User: The target is an HxlR family transcriptional regulator from Streptomyces.

Target sequence: MASRRTQDTNVCGVTAAISVIDGKWKTWLLWLLESGPRRPGELRRELPGISEKVLSQALREMVEDGLVHREAHDVLPPKTVYSLTDSGRELSGLLGPLSDWGHRRLDRLAEARTAS

Starting minibinder: SREEIREIRDELIRNFPQFEDAIRYLAMMVMRLRFAQRRARRRGEDDTEEVRVNRRRARSGLRRLLRLAREIGDERQRREFERGLERLRRLMQ

Modelled complex:
């Protein structure tokens, strides 16, 4: 479906946050953009395995969700640059603690397997 | 450098694709650490909270990969993997 990123306010905040980081690549993209604006080619080089089509779709959705700003420069050749919005930067900062929790869970699961 | 981290990451993923996500995470935390260090230096500071947090996460990612390395049955492959991890460790300061 052409993604219509509906801003449904009749959900809890956790549901709203999870809905904007769906898929394999958006969390990586948030972290990559923390260090500054990037062109699509640069982002592809940092994410081996992502297709151009998948990257374009993820970035489009992140722009629609207000996490990323797209700036198209009217030059030859055309230049498009992506950067974090304030909202995207805030969300990116929250992914670290979430990842820390996930890694502790993986450690616990590994210990349970070894103990049995 | 950033290019050096990318090269090590790509080599490790190519040779050990079963650990791709963990390798990508460690490489990302090393990149974020170095960015935080450059930002701190521009501000005349060497040990900001941003630097400390990202160093901790890089160390945690490294420890996780070292544990995963013990699951590699082939000793030669395990040592190769650990050598690649040491290259990233040196970039963590």

All structures and binding effects here are computed from modelled interfaces rather than measured.

Is binding gained or reduced with R6K and M28W?

Expert: Greatly reduced, the predictions say. K6 preserves the salt bridge to target E46. The binder's new tryptophan still meets target W31 and L32, but loses methionine's contact with target W28, and binder R32 slips off W31. The ring may be too bulky, though neither mutation is tested alone.

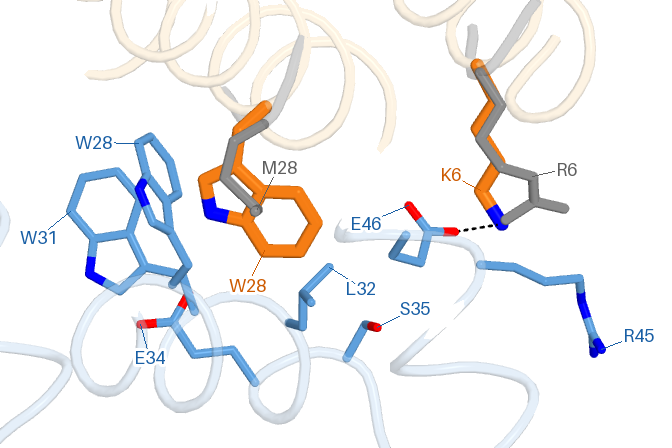
M28W and R6K near target W28, W31, L32 and E46, with old side chains gray, new ones orange and target residues blue. Only one of the repeated predictions is pictured each time, with dashes for its possible hydrogen bonds; a bond that most other predictions lack is treated as absent in the text.

User: Do R2Y, Y25V and R67L favour binding or disfavour it?

Expert: They strongly disfavour it in the model, which finds no reliable placement. Originally, R2 and R67 pair with target E46 and D107, while Y25 lies against target W28, W31 and H103. Losing those charges or that ring could be responsible.

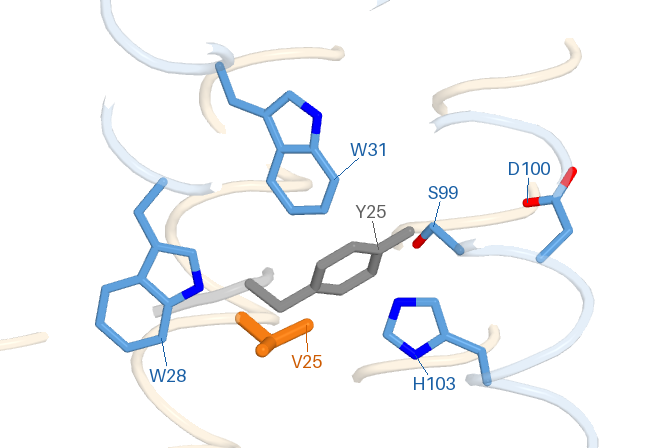
Y25V beside target W28, W31 and H103.

User: What happens to binding in the R32Y variant?

Expert: It likely falls sharply, and the docking becomes uncertain. Binder R32, on helix 2, rests against target W31 and forms a salt bridge with E34. Tyrosine cannot supply the positive charge, which may be what this position needs.

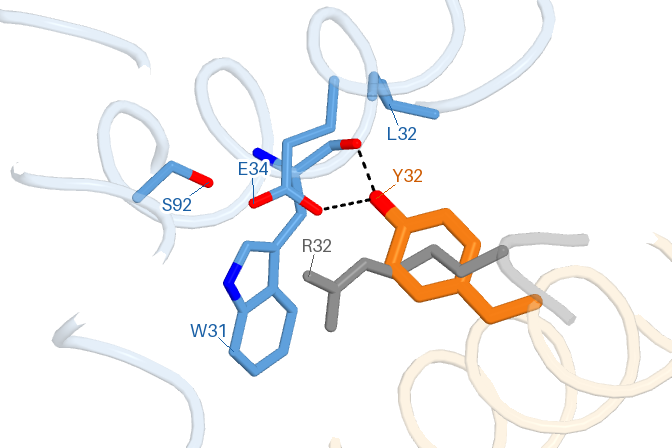
R32Y beside target W31 and E34.

User: Were the binder to carry M29Y, R32E and R67A, how would it fare against the incumbent?

Expert: Likely far worse, with no dependable binding mode. The mutations enlarge a side chain touching target W31, put an acid opposite target E34 and remove a partner of target D107. Repulsion from E34 is plausible, but the effects cannot be separated.

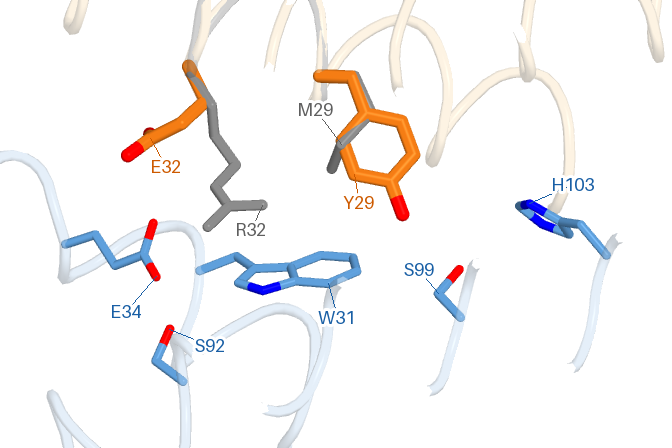
R32E and M29Y near target W31 and E34, with the variant laid onto the earlier design's pose.

User: Does E20D leave affinity intact?

Expert: Predicted affinity actually increases. On helix 2, E20 only grazes target K24 and P48, whereas D20 forms a salt bridge with K24. The shorter side chain seems to position the same charge better. Binder D10 and R64 also gain contact with target P48 and L106, respectively. This variant becomes the incumbent.

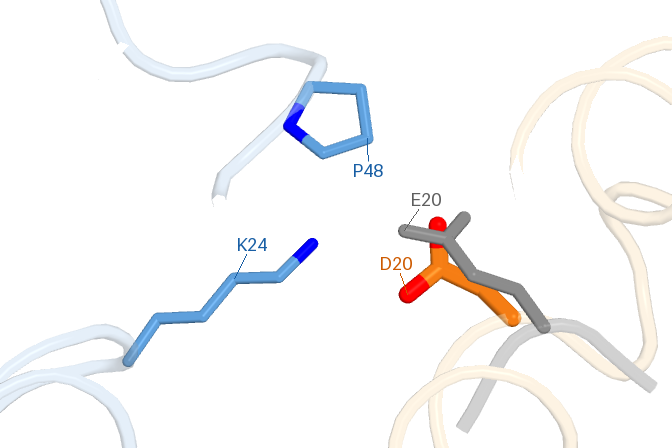
E20D beside target K24 and P48.

User: Is binding gained or reduced with R32P?

Expert: Predicted binding is greatly reduced, and no credible pose emerges. Proline cannot replace arginine's salt bridge to target E34 or its long contact with W31, and it may also distort helix 2.

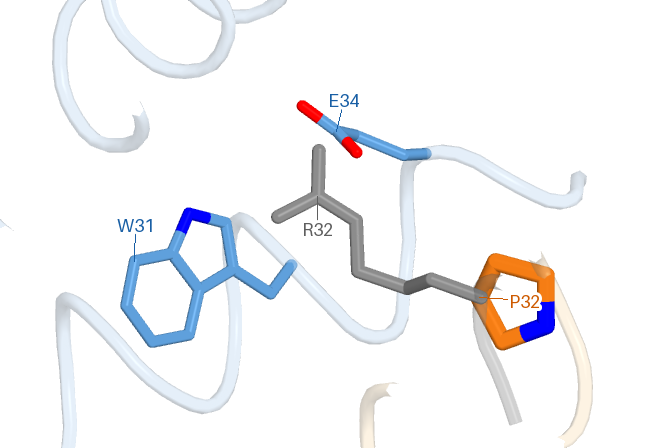
R32P beside target W31 and E34.

User: Do R24I, Y25H and R64Y favour binding or disfavour it?

Expert: They are predicted to disfavour it. I24 keeps target W28 and P48 but loses arginine's contact with W25 and its hydrogen bond to the P48 backbone. H25 no longer reaches target W28, while Y64 still meets target L106. Binder D21 takes over from D20 at target K24, and binder R2 loses target E46. Thinner coverage of the tryptophans may contribute.

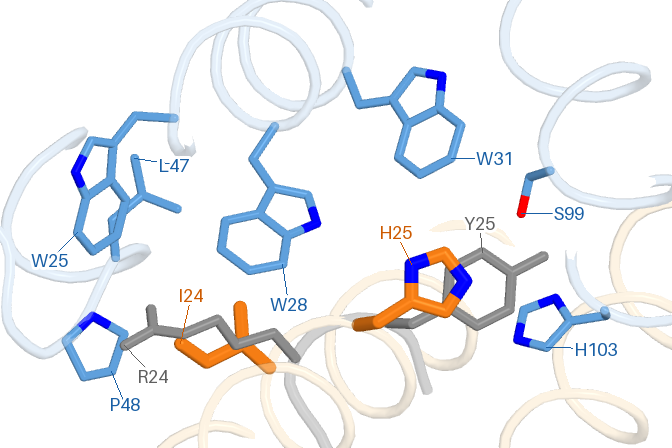
Y25H and R24I near target W25, W28, W31 and P48.

User: What happens to binding in the variant with Y25F and M28I?

Expert: It likely drops a long way. Both positions still touch target W28 and W31, with F25 also keeping H103 and I28 keeping L32. Only binder R56's salt bridge to target D100 disappears, so the contacts hardly explain the size of the drop. The missing hydroxyl or isoleucine's branched shape might matter.

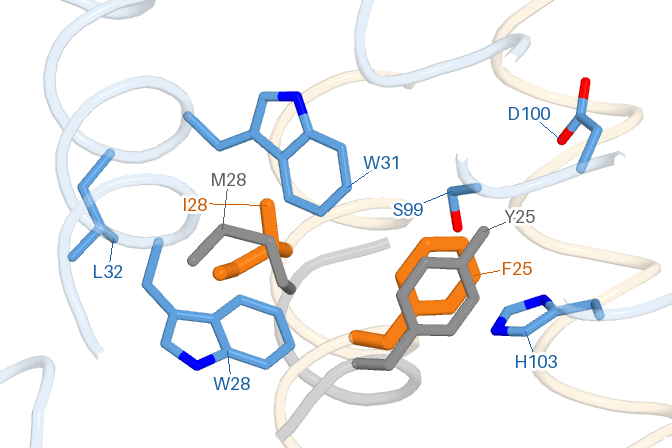
Y25F and M28I near target W28, W31, L32 and H103.

User: Were the binder to carry R56Y, how would it compare with the incumbent?

Expert: Likely on par, so the incumbent stays. Tyrosine, on helix 3, merely brushes target D100 where arginine forms a salt bridge, and binder R2 loses its pairing with target E46. Both bridges appear dispensable, the former perhaps because binder R57 also pairs with D100.

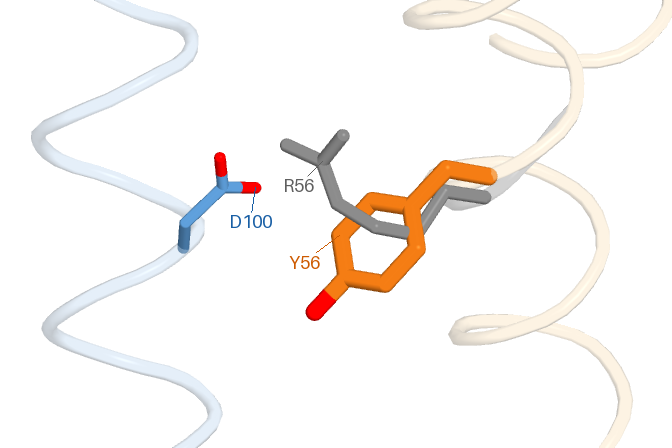
R56Y beside target D100.

User: Do D10E and R56W leave affinity intact?

Expert: No, predicted affinity drops. D10 sits against target P48, but the longer E10 only skims R45 and P48. W56 leans on target D100 without a salt bridge. Binder R9 also loses P48, and binder R2 and D20 lose their bridges to target E46 and K24. Since R56Y is tolerated, the lost charge at 56 seems an unlikely explanation.

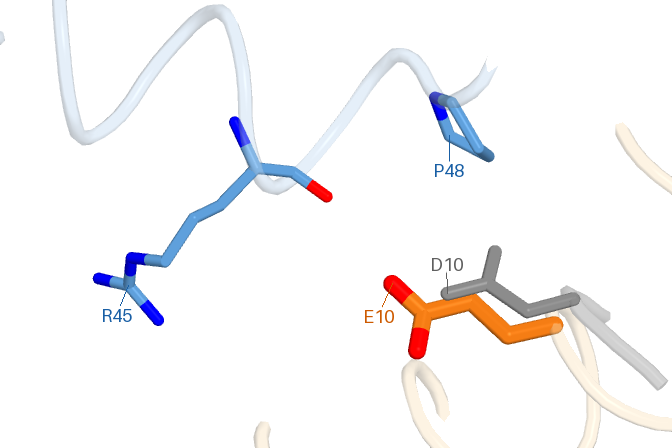
D10E beside target R45 and P48.

User: Is binding gained or reduced with E71Y?

Expert: Reduced, by prediction. E71, on helix 3, forms a salt bridge with target R113, which tyrosine scarcely reaches. Binder R6 and D10 also lose close contact with target E46 and P48, respectively. An acid seems to suit this spot better than a ring.

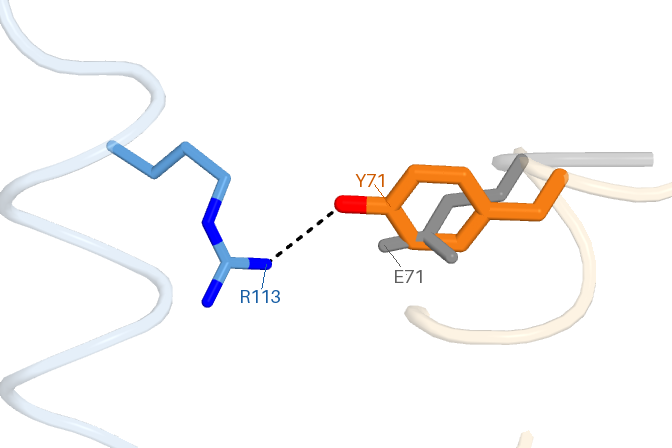
E71Y beside target R113.

User: Do D10N and R56M favour binding or disfavour it?

Expert: They favour it in the model, and both are carried forward. N10 keeps the contact with target P48 without a charge, while M56 gives up the bridge to target D100 and hardly touches it. Binder R6 and R9 lose some packing, and binder E71 loses its bridge to target R113. The contacts don't explain the gain, and neither mutation can take sole credit.

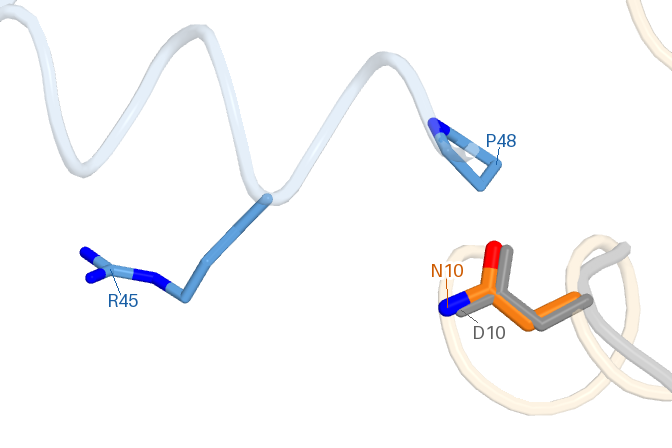
D10N beside target R45 and P48.

User: What happens to binding in the variant with R9M and S60N?

Expert: It likely goes down. R9, on helix 1, hydrogen-bonds to the backbone of target R45 and E46 and forms a salt bridge with E46. Methionine trades all this for contact with P48. N60 loses serine's faint touch on target H103. Binder R2 gains a hydrogen bond to target S35 and R6 sits closer to E46, apparently without compensating.

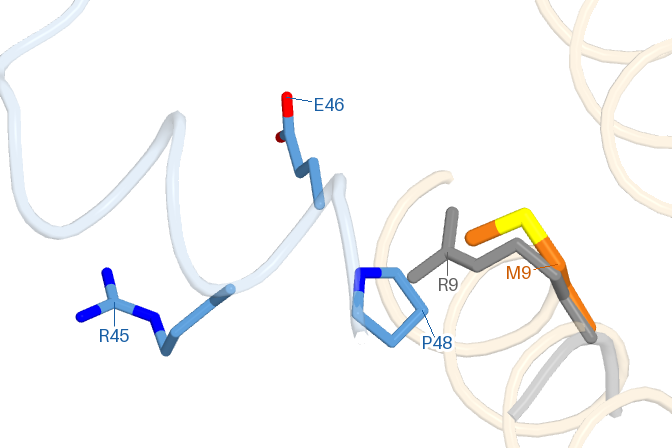
R9M beside target R45, E46 and P48.

User: Were the binder to carry only S60N, how would it fare?

Expert: Likely level with the incumbent, which stays. Losing the marginal contact with target H103 costs little. That points to R9M, and its lost polar bonds, as the probable cause of the previous drop.

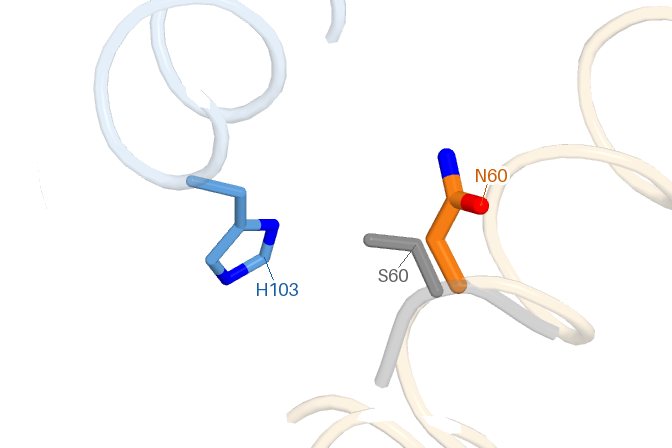
S60N beside target H103.

User: Do R24M, R32K and R64H leave affinity intact?

Expert: Predicted affinity actually rises, making this the incumbent. M24 keeps target W28 and gives up W25 and the P48 backbone bond, but removes a positive charge close to target K24. K32 loses target W31 yet preserves the bridge to E34, and H64 still meets target L106. Binder Y25 and S60 gain contact with target S99 and H103, and binder R9 replaces N10 against target P48.

Relieved repulsion may help, although I24 also removes that charge in a losing variant, and no mutation here is isolated. Lysine's acceptance at 32, unlike tyrosine, glutamate or proline, suggests positive charge matters there.

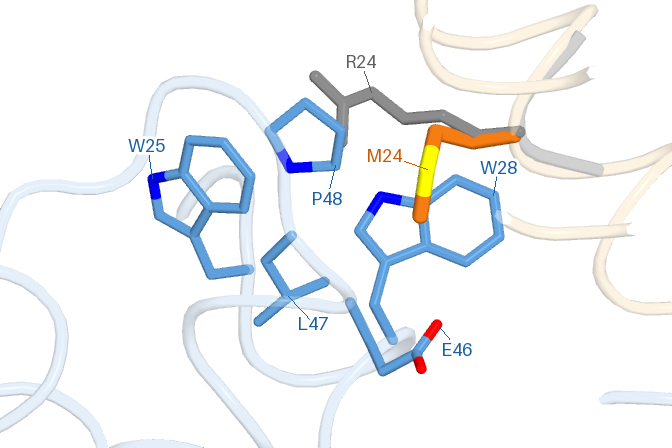
R24M near target W25, W28 and P48.

User: Is binding gained or reduced with M56Q?

Expert: Neither; it is predicted to be about unchanged, so M56 stays. Methionine only grazes target D100, and glutamine makes no lasting contact, leaving little to lose.

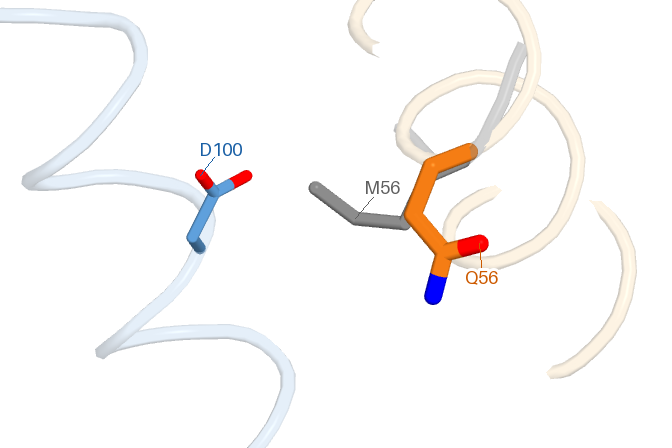
M56Q beside target D100.

User: Does H64L favour binding or disfavour it?

Expert: Neither, the model suggests, so H64 stays. Leucine keeps histidine's contact with target L106 and adds H103, but the extra nonpolar contact brings no clear benefit.

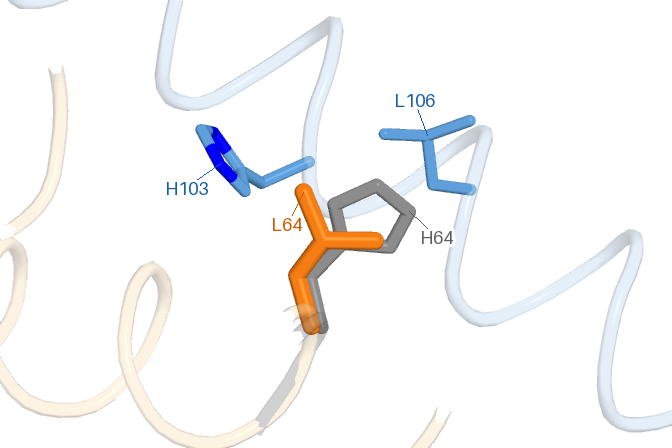
H64L beside target H103 and L106.

User: Which design is best overall, and what does this target want?

Expert: The best carries D10N, E20D, R24M, R32K, R56M and R64H. It has a confidently modelled interface and is predicted to bind far better than the start.

Final sequence: SREEIREIRNELIRNFPQFDDAIMYLAMMVMKLRFAQRRARRRGEDDTEEVRVNRMRARSGLRHLLRLAREIGDERQRREFERGLERLRRLMQ

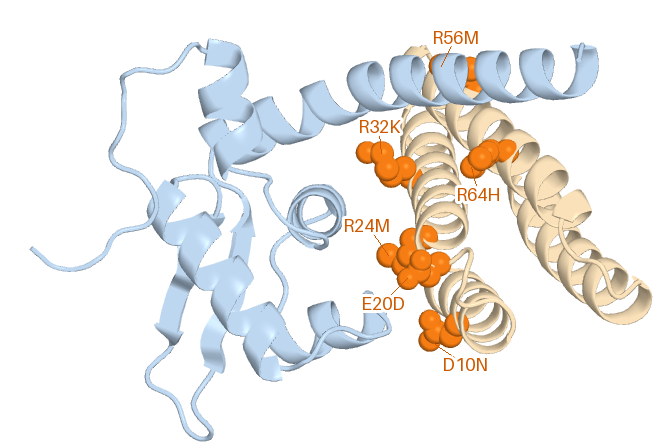
The final complex, with the target pale blue, the binder pale orange and side chains that differ from the start as orange spheres.

The predictions favour a nonpolar core on helix 2, with binder M24, Y25, M28 and M29 covering target W28, W31 and L32. Y25 also meets target H103 and hydrogen-bonds to S99. Every variant altering 25, 28 or 29 fares worse, though always with other mutations present.

Around that core, they favour matched charges: a positive residue at binder 32 for target E34, arginine at 9 for target E46 and the nearby backbone, aspartate at 20 for target K24, and glutamate at 71 for target R113. Binder R57 pairs with target D100, and R63 and R67 with D107, though their individual value is untested. Binder positions 56, 60 and 64 are more forgiving.

The changes to avoid, on these predictions, are removing the charge at binder 9, 32 or 71 and reshaping the core at 25, 28 or 29, even with seemingly conservative substitutions.